Student: An arginine in a loop of the target, just ahead of a cysteine and a proline, touches both chains of this antibody Fv. The target is a transcription elongation factor from Caldivirga.

Its sequence is: MATLRYRCPYCGTRLTMISGGDELMVGCSKCGIYVIVNIDDALREVDSNVSSESVEKALARVMYKKYLMYSVKAMAVRESAKSINNSPQGR

The starting heavy and light chains are: VH: EVQLVQSGAEVKKPGSSVKVSCKASGGSFSEDVISWVRQAPGQGLEWMGVIIPLIDYANYAQKFQGRVTITADESTSTAYMELSSLRSEDTAVYYCARATVEFYAFGSWGQGTLVTVSS VL: NFMLTQPHSVSESPGKTVTISCTRSSGSITSADVQWYQQRPGSAPTTVIYENSKRPSGVPDRFSGSIDSSSNSASLTISGLKTEDEADYYCQSLSGPVGGSVFGGGTKLTVL

Predicted starting complex, target first:
Amino acid sequence: MATLRYRCPYCGTRLTMISGGDELMVGCSKCGIYVIVNIDDALREVDSNVSSESVEKALARVMYKKYLMYSVKAMAVRESAKSINNSPQGR
Amino acid sequence: EVQLVQSGAEVKKPGSSVKVSCKASGGSFSEDVISWVRQAPGQGLEWMGVIIPLIDYANYAQKFQGRVTITADESTSTAYMELSSLRSEDTAVYYCARATVEFYAFGSWGQGTLVTVSS
Amino acid sequence: NFMLTQPHSVSESPGKTVTISCTRSSGSITSADVQWYQQRPGSAPTTVIYENSKRPSGVPDRFSGSIDSSSNSASLTISGLKTEDEADYYCQSLSGPVGGSVFGGGTKLTVL
Repeated sequence: MATLRYRCPYCGTRLTMISGGDELMVGCSKCGIYVIVNIDDALREVDSNVSSESVEKALARVMYKKYLMYSVKAMAVRESAKSINNSPQGR
Repeated sequence: EVQLVQSGAEVKKPGSSVKVSCKASGGSFSEDVISWVRQAPGQGLEWMGVIIPLIDYANYAQKFQGRVTITADESTSTAYMELSSLRSEDTAVYYCARATVEFYAFGSWGQGTLVTVSS
Repeated sequence: NFMLTQPHSVSESPGKTVTISCTRSSGSITSADVQWYQQRPGSAPTTVIYENSKRPSGVPDRFSGSIDSSSNSASLTISGLKTEDEADYYCQSLSGPVGGSVFGGGTKLTVL
């Protein structure tokens, strides 16, 4: 388990990354948002995007991008569900 | 350590548009979180919107939805804010402010751009 | 979708202590970190507190921040007031979709 330098853009809490078996998980415990990916898939993205950064830094960046993309969708669903409950039009 | 330099003051007519630039130096632009914040004369800070270049994502305050567009050019490390259908109440100093994916606090502010809307 | 409410103005004498409140209208104050910015006349804001209570390098330790869950508020406390502390102070919290922000209305601090 590692604490990333990246923070949850919703609450500011540092993200944690956990590896186990073939998988990586990155998440924010305060928001309850977690992303799980296959290690080989994440490493493949590192190879295609490698710069002067270390592999470890590049992997953390890949995982953070996945967290951001997922968290945007998860928060949009939460807000839509709230609107549906309070709106005659539903969403 | 990161510096944000904004474009110069502008005088605009009602109904026109303004596009303010914010060039970042001294950091990694792709991991920046750039917000635009305005301040009318004698008033408080008002958040307008944000861009996260890493995921090509922009989000706007409801008040400005439909009138504001925030973009970024990673090759020049420059963010832009365009506000359309200008009215006299849009007269303000417009700031860009930088947070990072490491710190979602605005650690750097541009010098501000005065936009005056008058006929 | 919430507001942060600050007193419009506060005043105090040099050497004394002042506290500026920042009350959240809905949801918990602990849902996101609170930042504090100082704005002197004619200048852009600068950060004096981030992550509720942390100071950036160069900010004196007489500036402190705290959270009170029971009143759903944050506070900026400035001890040993100096005339150069006379400024506007804003609280801010993350809000809504990724990267959204809410600012408090601002507090004018006068040092008499």

How do they meet?

Tutor: Every structure and every verdict on binding here comes from computation, with no measurement behind it. Numbering runs sequentially along each chain and follows no antibody scheme.

Your arginine is target Arg7, which meets heavy Val101, Glu102 and Tyr104 in CDR-H3, and light Glu51. Heavy CDR-H1 faces target Arg5 and Arg61, while CDR-H2 lies along a target helix from Tyr64 to Val72. Light CDR-L3 reaches both that helix and the loop around target Pro9.

Student: What does heavy E31D + E102D do?

Tutor: Predicted binding is essentially unchanged, so the parent sequence, meaning the best design so far, stays. In CDR-H1, heavy Glu31 forms salt bridges with target Arg5 and Arg61 and a hydrogen bond to Tyr6. The shorter Asp keeps only the Arg61 bridge. Heavy Asp102 stops packing against target Arg5 but retains that salt bridge and the backbone hydrogen bond to Arg7. Arg5 and Arg61 each still have an acidic partner, which may be enough.

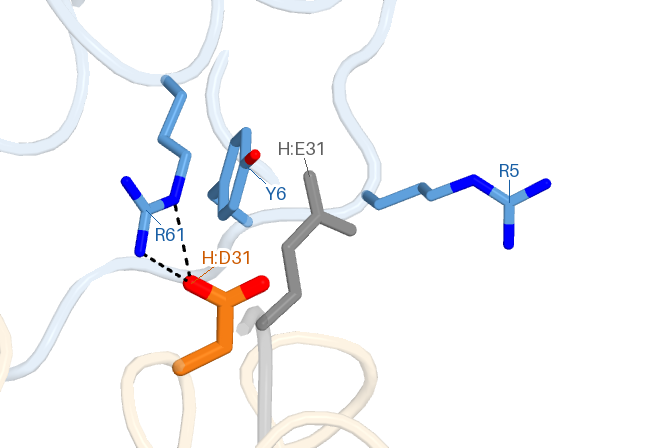
Heavy E31D is shown with target Arg5, Tyr6 and Arg61, with the old side chain gray, the new one orange and target residues blue. Each close-up shows one of several predicted models, with close polar atoms joined by dashes; a bond that most other predictions lack is treated as absent in the text.

Student: And heavy F103N + light V98F?

Tutor: The modelled interface improves, and both swaps enter the parent sequence. Heavy position 103, in CDR-H3, only grazes target Arg7 as either Phe or Asn. In CDR-L3, light Val98 rests on target Pro9 and Val72, and Phe extends that contact to Leu68 and Ser71. The larger ring plausibly fills more of the space between loop and helix, though the paired swaps leave the credit unsettled.

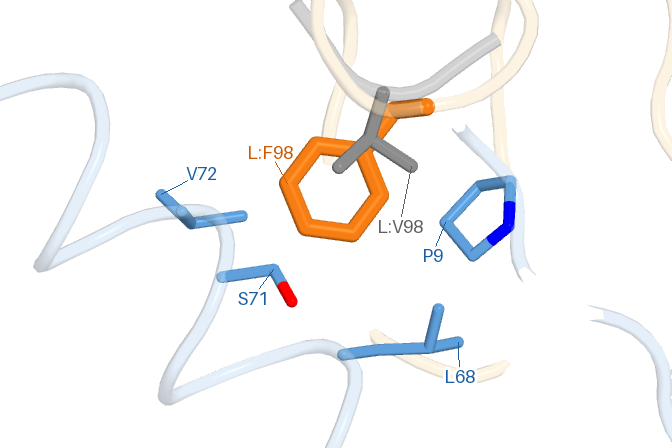
Light V98F is shown with target Pro9, Leu68, Ser71 and Val72.

Student: How does heavy L54Q fare?

Tutor: Predicted binding is reduced, so Leu stays. Heavy Leu54 in CDR-H2 lies against target Tyr64 and Lys65, whereas Gln only brushes those residues and Leu68. An aromatic ring and the hydrocarbon stem of a lysine offer a greasy surface, which probably suits leucine better than a polar amide.

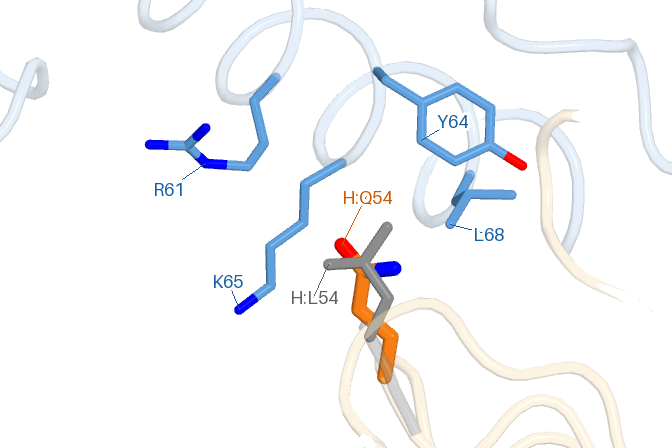
Heavy L54Q appears beside target Arg61, Tyr64, Lys65 and Leu68.

Student: What about heavy V101L + E102D?

Tutor: The modelled interface deteriorates, and neither swap is kept. Like Val, heavy Leu101 sits against target Tyr6 and Tyr64 and pairs its backbone with that of Arg7. Heavy Asp102 again keeps its polar contacts while losing its packing on target Arg5. Elsewhere, heavy Leu54 comes away from target Tyr64. The larger Leu101 may disturb the packing around that tyrosine, but this variant cannot separate the two swaps.

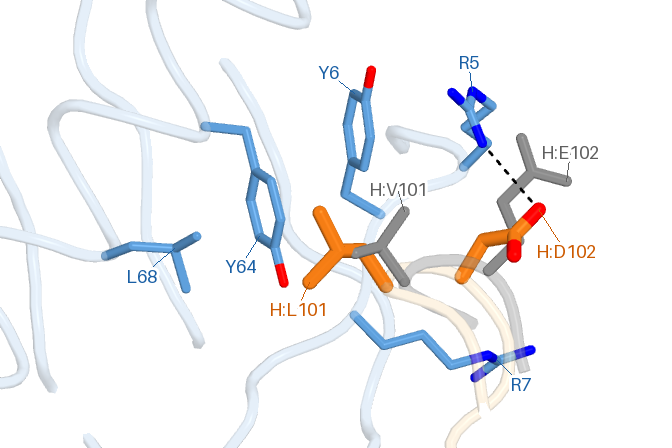
Heavy V101L + E102D is shown with target Arg5, Tyr6, Arg7, Tyr64 and Leu68.

Student: What happens with light T30H?

Tutor: Predicted binding holds about level, and the parent sequence keeps Thr. This CDR-L1 position makes a backbone hydrogen bond to target Lys30 with either residue. A bond made through the main chain need not depend on the side chain, which would explain the tolerance.

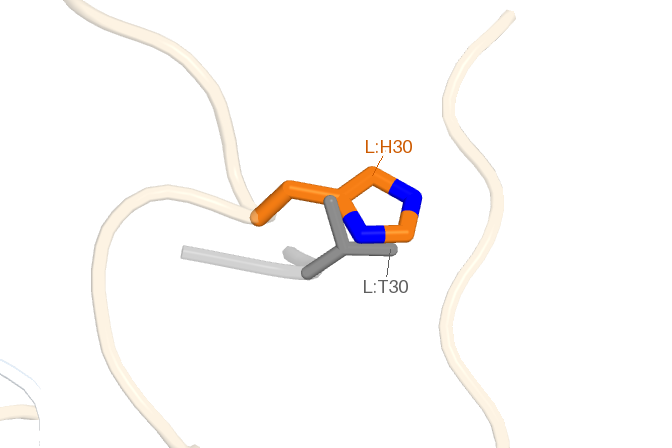
Light T30H is shown alone, with no target residue near enough to draw.

Student: Take heavy Y104L + light E51Y.

Tutor: The modelled interface is about as good as before, and neither swap carries forward. Heavy Leu104 still lies against target Arg7 and Pro9 but lacks the hydroxyl for the hydrogen bond to Tyr64. In CDR-L2, light Tyr51 replaces the glutamate's salt bridge to target Arg7 with a hydrogen bond and packing. Arginine can partner an aromatic ring as well as an acid, so the exchanges may roughly balance.

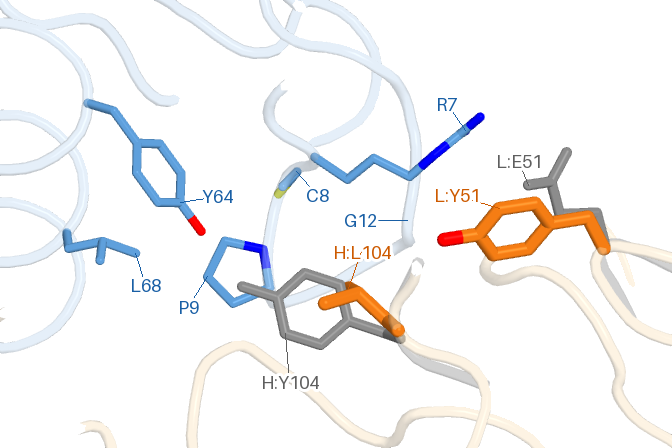
Heavy Y104L + light E51Y is drawn with target Arg7, Cys8, Pro9, Gly12, Tyr64 and Leu68.

Student: What comes of heavy E31Y + N103E?

Tutor: Predicted binding is sharply reduced, and the variant is dropped. In the parent sequence, heavy Glu31 links target Arg5, Tyr6 and Arg61, while heavy Asn103 hardly reaches Arg7. The variant cannot be placed reliably on the target, so there are no new contacts to read. Putting a bulky neutral ring where an acid sits between arginines is a plausible cause, but the new charge at heavy 103 could also contribute.

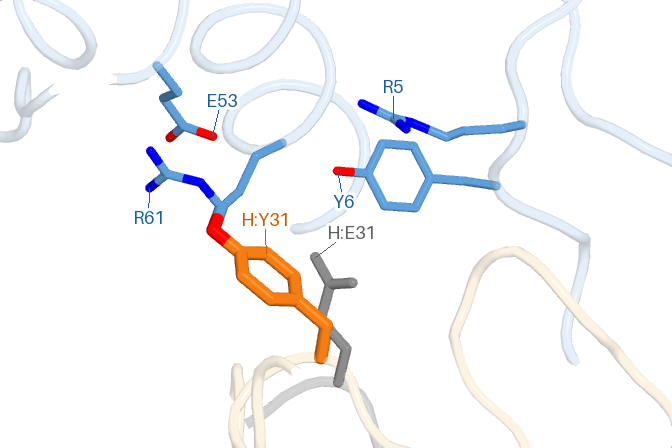
Heavy E31Y is shown with target Arg5, Tyr6, Glu53 and Arg61.

Student: And heavy V101I?

Tutor: The modelled interface deteriorates severely, so Val remains. Heavy Val101 fits against target Tyr6 and Tyr64 while its backbone bonds to that of Arg7. With Ile, no trustworthy arrangement of the complex emerges, so contacts cannot show the cause. Ile adds just one carbon, but its branching next to the backbone limits how it can turn, and that extra bulk may have nowhere to go.

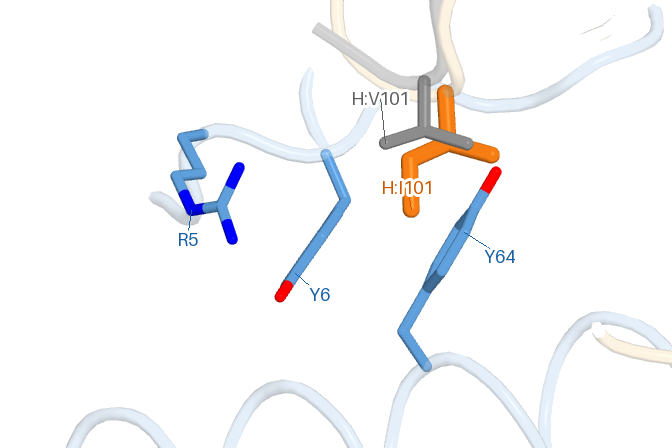
Heavy V101I appears with target Arg5, Tyr6 and Tyr64.

Student: How about heavy I55L + E102D?

Tutor: This pair reduces predicted binding and is set aside. Heavy Ile55 in CDR-H2 covers target Leu68 and Met69, whereas Leu shifts to Lys65 and Leu68, leaving the hydrophobic methionine. Heavy Asp102 gives up packing on target Arg5 as before. Light Gly99 gains a backbone hydrogen bond with target Pro9, and light Phe98 loses touch with Ser71. Either swap could be responsible.

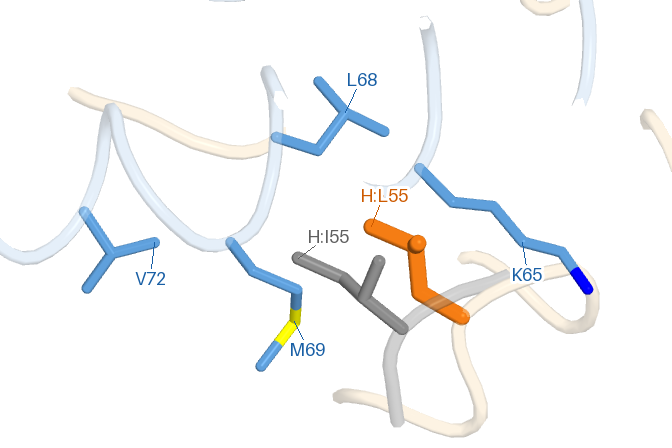
Heavy I55L is shown with target Lys65, Leu68, Met69 and Val72.

Student: What does heavy I55L do alone?

Tutor: Predicted binding is again reduced, so this swap is costly by itself and Ile stays. Leu makes the same move from target Met69 toward Lys65. Heavy Tyr57 also loses its contact with target Val72, as does light Phe98 with Ser71. Leu and Ile are equal in size and similarly hydrophobic, so the position of the branch seems to decide the fit along this helix.

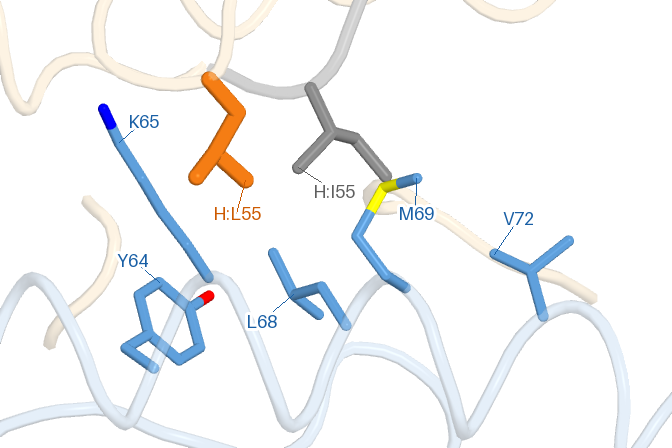
Heavy I55L is drawn beside target Tyr64, Lys65, Leu68, Met69 and Val72.

Student: What about heavy N103Q + light G99I?

Tutor: Predicted binding is improved, and the parent sequence takes both swaps. Heavy Gln103 skims target Arg7 just as Asn does. In CDR-L3, light Gly99 scarcely meets target Pro9, but Ile packs against its ring and forms a backbone-to-backbone hydrogen bond with it. Heavy Tyr104 also gains contact with target Gly12, and light Phe98 with Met75. Replacing a flexible glycine may steady the loop while adding hydrophobic surface, although this pair does not isolate that effect.

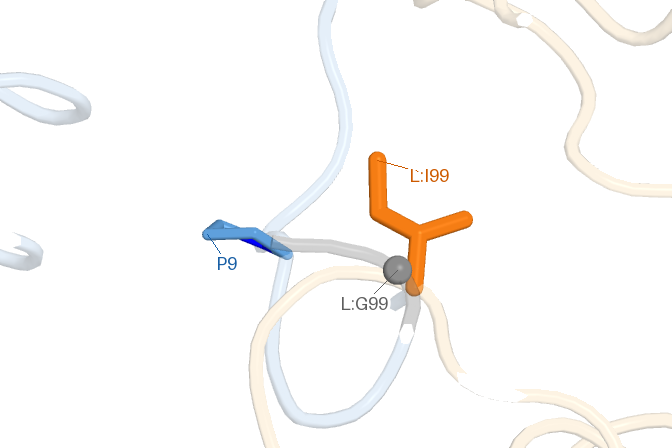
Light G99I is shown with target Pro9.

Student: And light P97S?

Tutor: The modelled interface improves, so Ser joins the parent sequence. Light Pro97 in CDR-L3 rests against target Tyr10 and Met75, while Ser makes only glancing contact with Pro9 and Tyr10. Light Phe98 loses target Ser71 and Met75, and heavy Ile55 gains Lys65. These changes, mostly losses, do not explain the result. Perhaps removing proline's constraint lets the loop settle more comfortably.

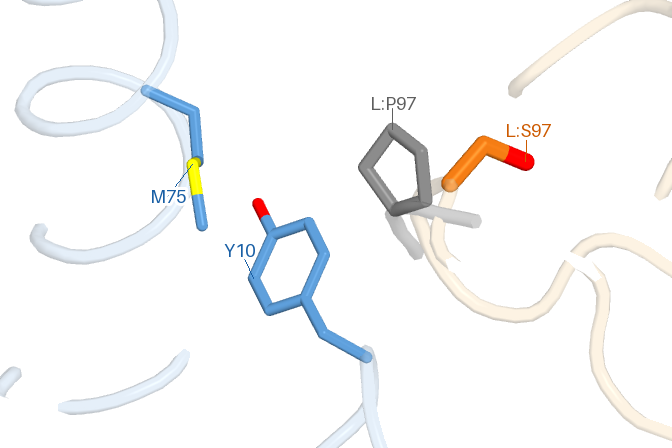
Light P97S appears with target Tyr10 and Met75.

Student: How does heavy V101L + light F98P turn out?

Tutor: There is little change in predicted binding, and the parent sequence stands. Heavy Leu101 keeps valine's contacts with target Tyr6, Arg7 and Tyr64. Light Phe98 lies against target Pro9, Tyr10, Leu68 and Val72, whereas Pro holds no lasting contact. Heavy Leu54 again leaves target Tyr64, and heavy Tyr104 loses Gly12 and its bond to the Arg7 backbone.

However, light Ala32 now packs against target Cys11, and light Asp33 bonds to that cysteine through their backbones, which may compensate. So Leu at heavy 101 is not always costly overall, and the ring at light 98 is not indispensable.

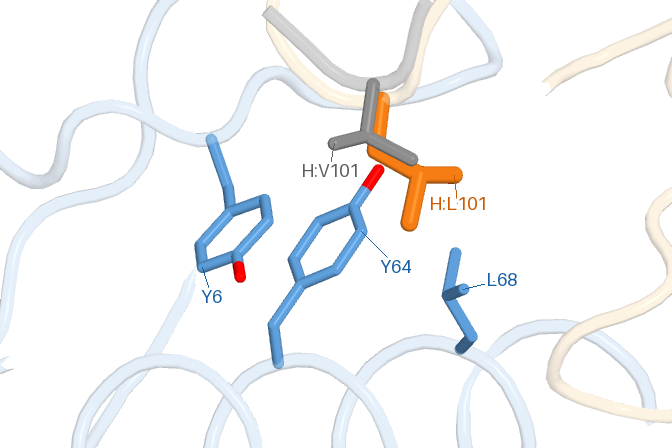
Heavy V101L is shown with target Tyr6, Tyr64 and Leu68.

Student: What follows from heavy Y104V?

Tutor: Predicted binding is roughly unchanged, and Tyr is retained. Heavy Tyr104 spreads over target Arg7, Cys8, Pro9 and Gly12, with hydrogen bonds to Tyr64 and the Arg7 backbone. The small Val reaches only Arg7. Light Phe98 also loses target Pro9, Tyr10 and Leu68, and light Lys54 comes near the like charge of Arg7. Light Ala32 and Asp33 again pick up target Cys11, hinting at an alternative seating, but the contacts do not fully explain why so much loss is tolerated.

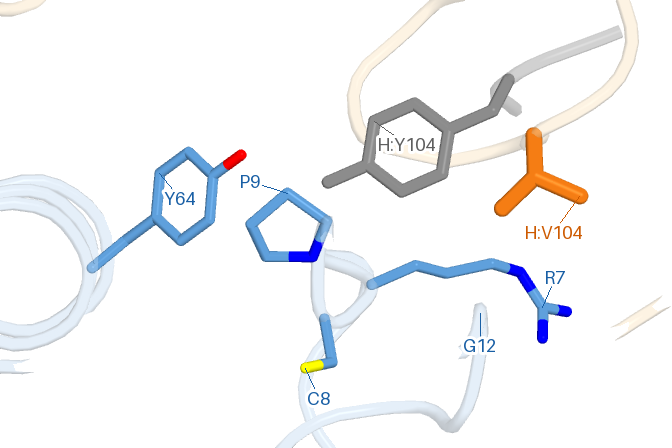
Heavy Y104V is drawn with target Arg7, Cys8, Pro9, Gly12 and Tyr64.

Student: And heavy Q103N?

Tutor: The modelled interface stays much the same, so Gln remains. Either amide only brushes target Arg7. Since undoing this swap makes little difference, light G99I is the likelier source of the gain when the two come together.

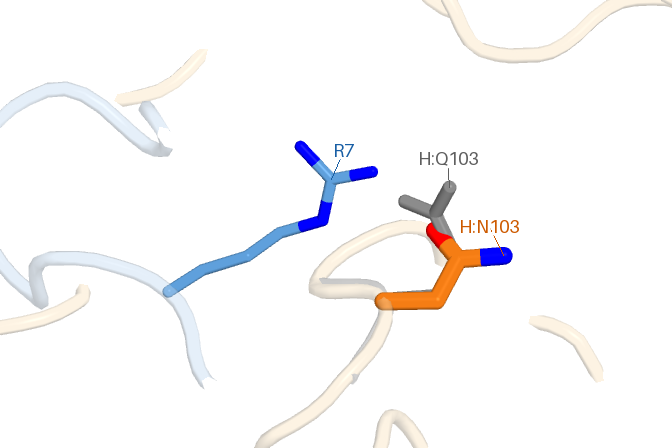
Heavy Q103N is shown beside target Arg7.

Student: Which design comes out best overall?

Tutor: It is the one carrying heavy F103Q and light P97S + V98F + G99I relative to the start. Its predicted binding is greatly improved, and its interface is modelled with confidence.

Its sequence is: VH: EVQLVQSGAEVKKPGSSVKVSCKASGGSFSEDVISWVRQAPGQGLEWMGVIIPLIDYANYAQKFQGRVTITADESTSTAYMELSSLRSEDTAVYYCARATVEQYAFGSWGQGTLVTVSS VL: NFMLTQPHSVSESPGKTVTISCTRSSGSITSADVQWYQQRPGSAPTTVIYENSKRPSGVPDRFSGSIDSSSNSASLTISGLKTEDEADYYCQSLSGSFIGSVFGGGTKLTVL

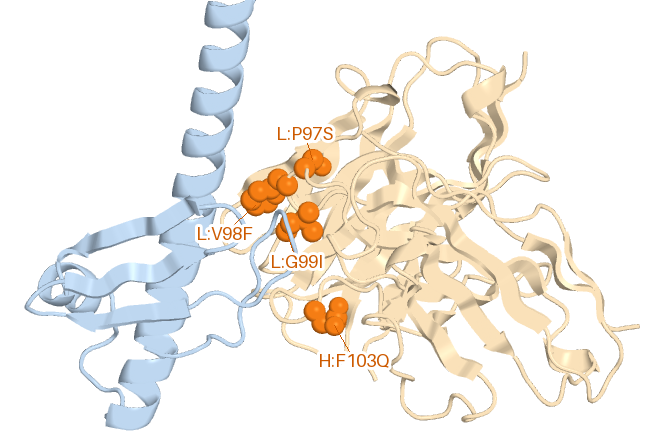
The whole final complex is shown with the target pale blue, the binder pale orange and the side chains that differ from the start as orange spheres.

Student: So what does this target want from a binder?

Tutor: The predictions favor acids at heavy 31 and 102, facing target Arg5 and, for heavy 31, Arg61. Glu serves at both, and Asp at both together is tolerated. They favor a compact Val at heavy 101 against target Tyr6 and Tyr64, with its backbone paired to Arg7. Along the target helix they favor hydrophobic side chains of particular shape, heavy Leu54 and Ile55, with heavy Tyr57 alongside. In CDR-L3 they favor light Ser97 followed by Phe98 and Ile99, which gather around target Pro9.

There is more latitude at light 30, at heavy 104 and between Asn and Gln at heavy 103. Light 51 also accepts Tyr against target Arg7, at least alongside heavy Leu104.

The predictions argue against Gln at heavy 54, Leu at heavy 55 and heavy Leu101 combined with Asp102. They argue most strongly against Ile at heavy 101 and against heavy Tyr31 combined with Glu103.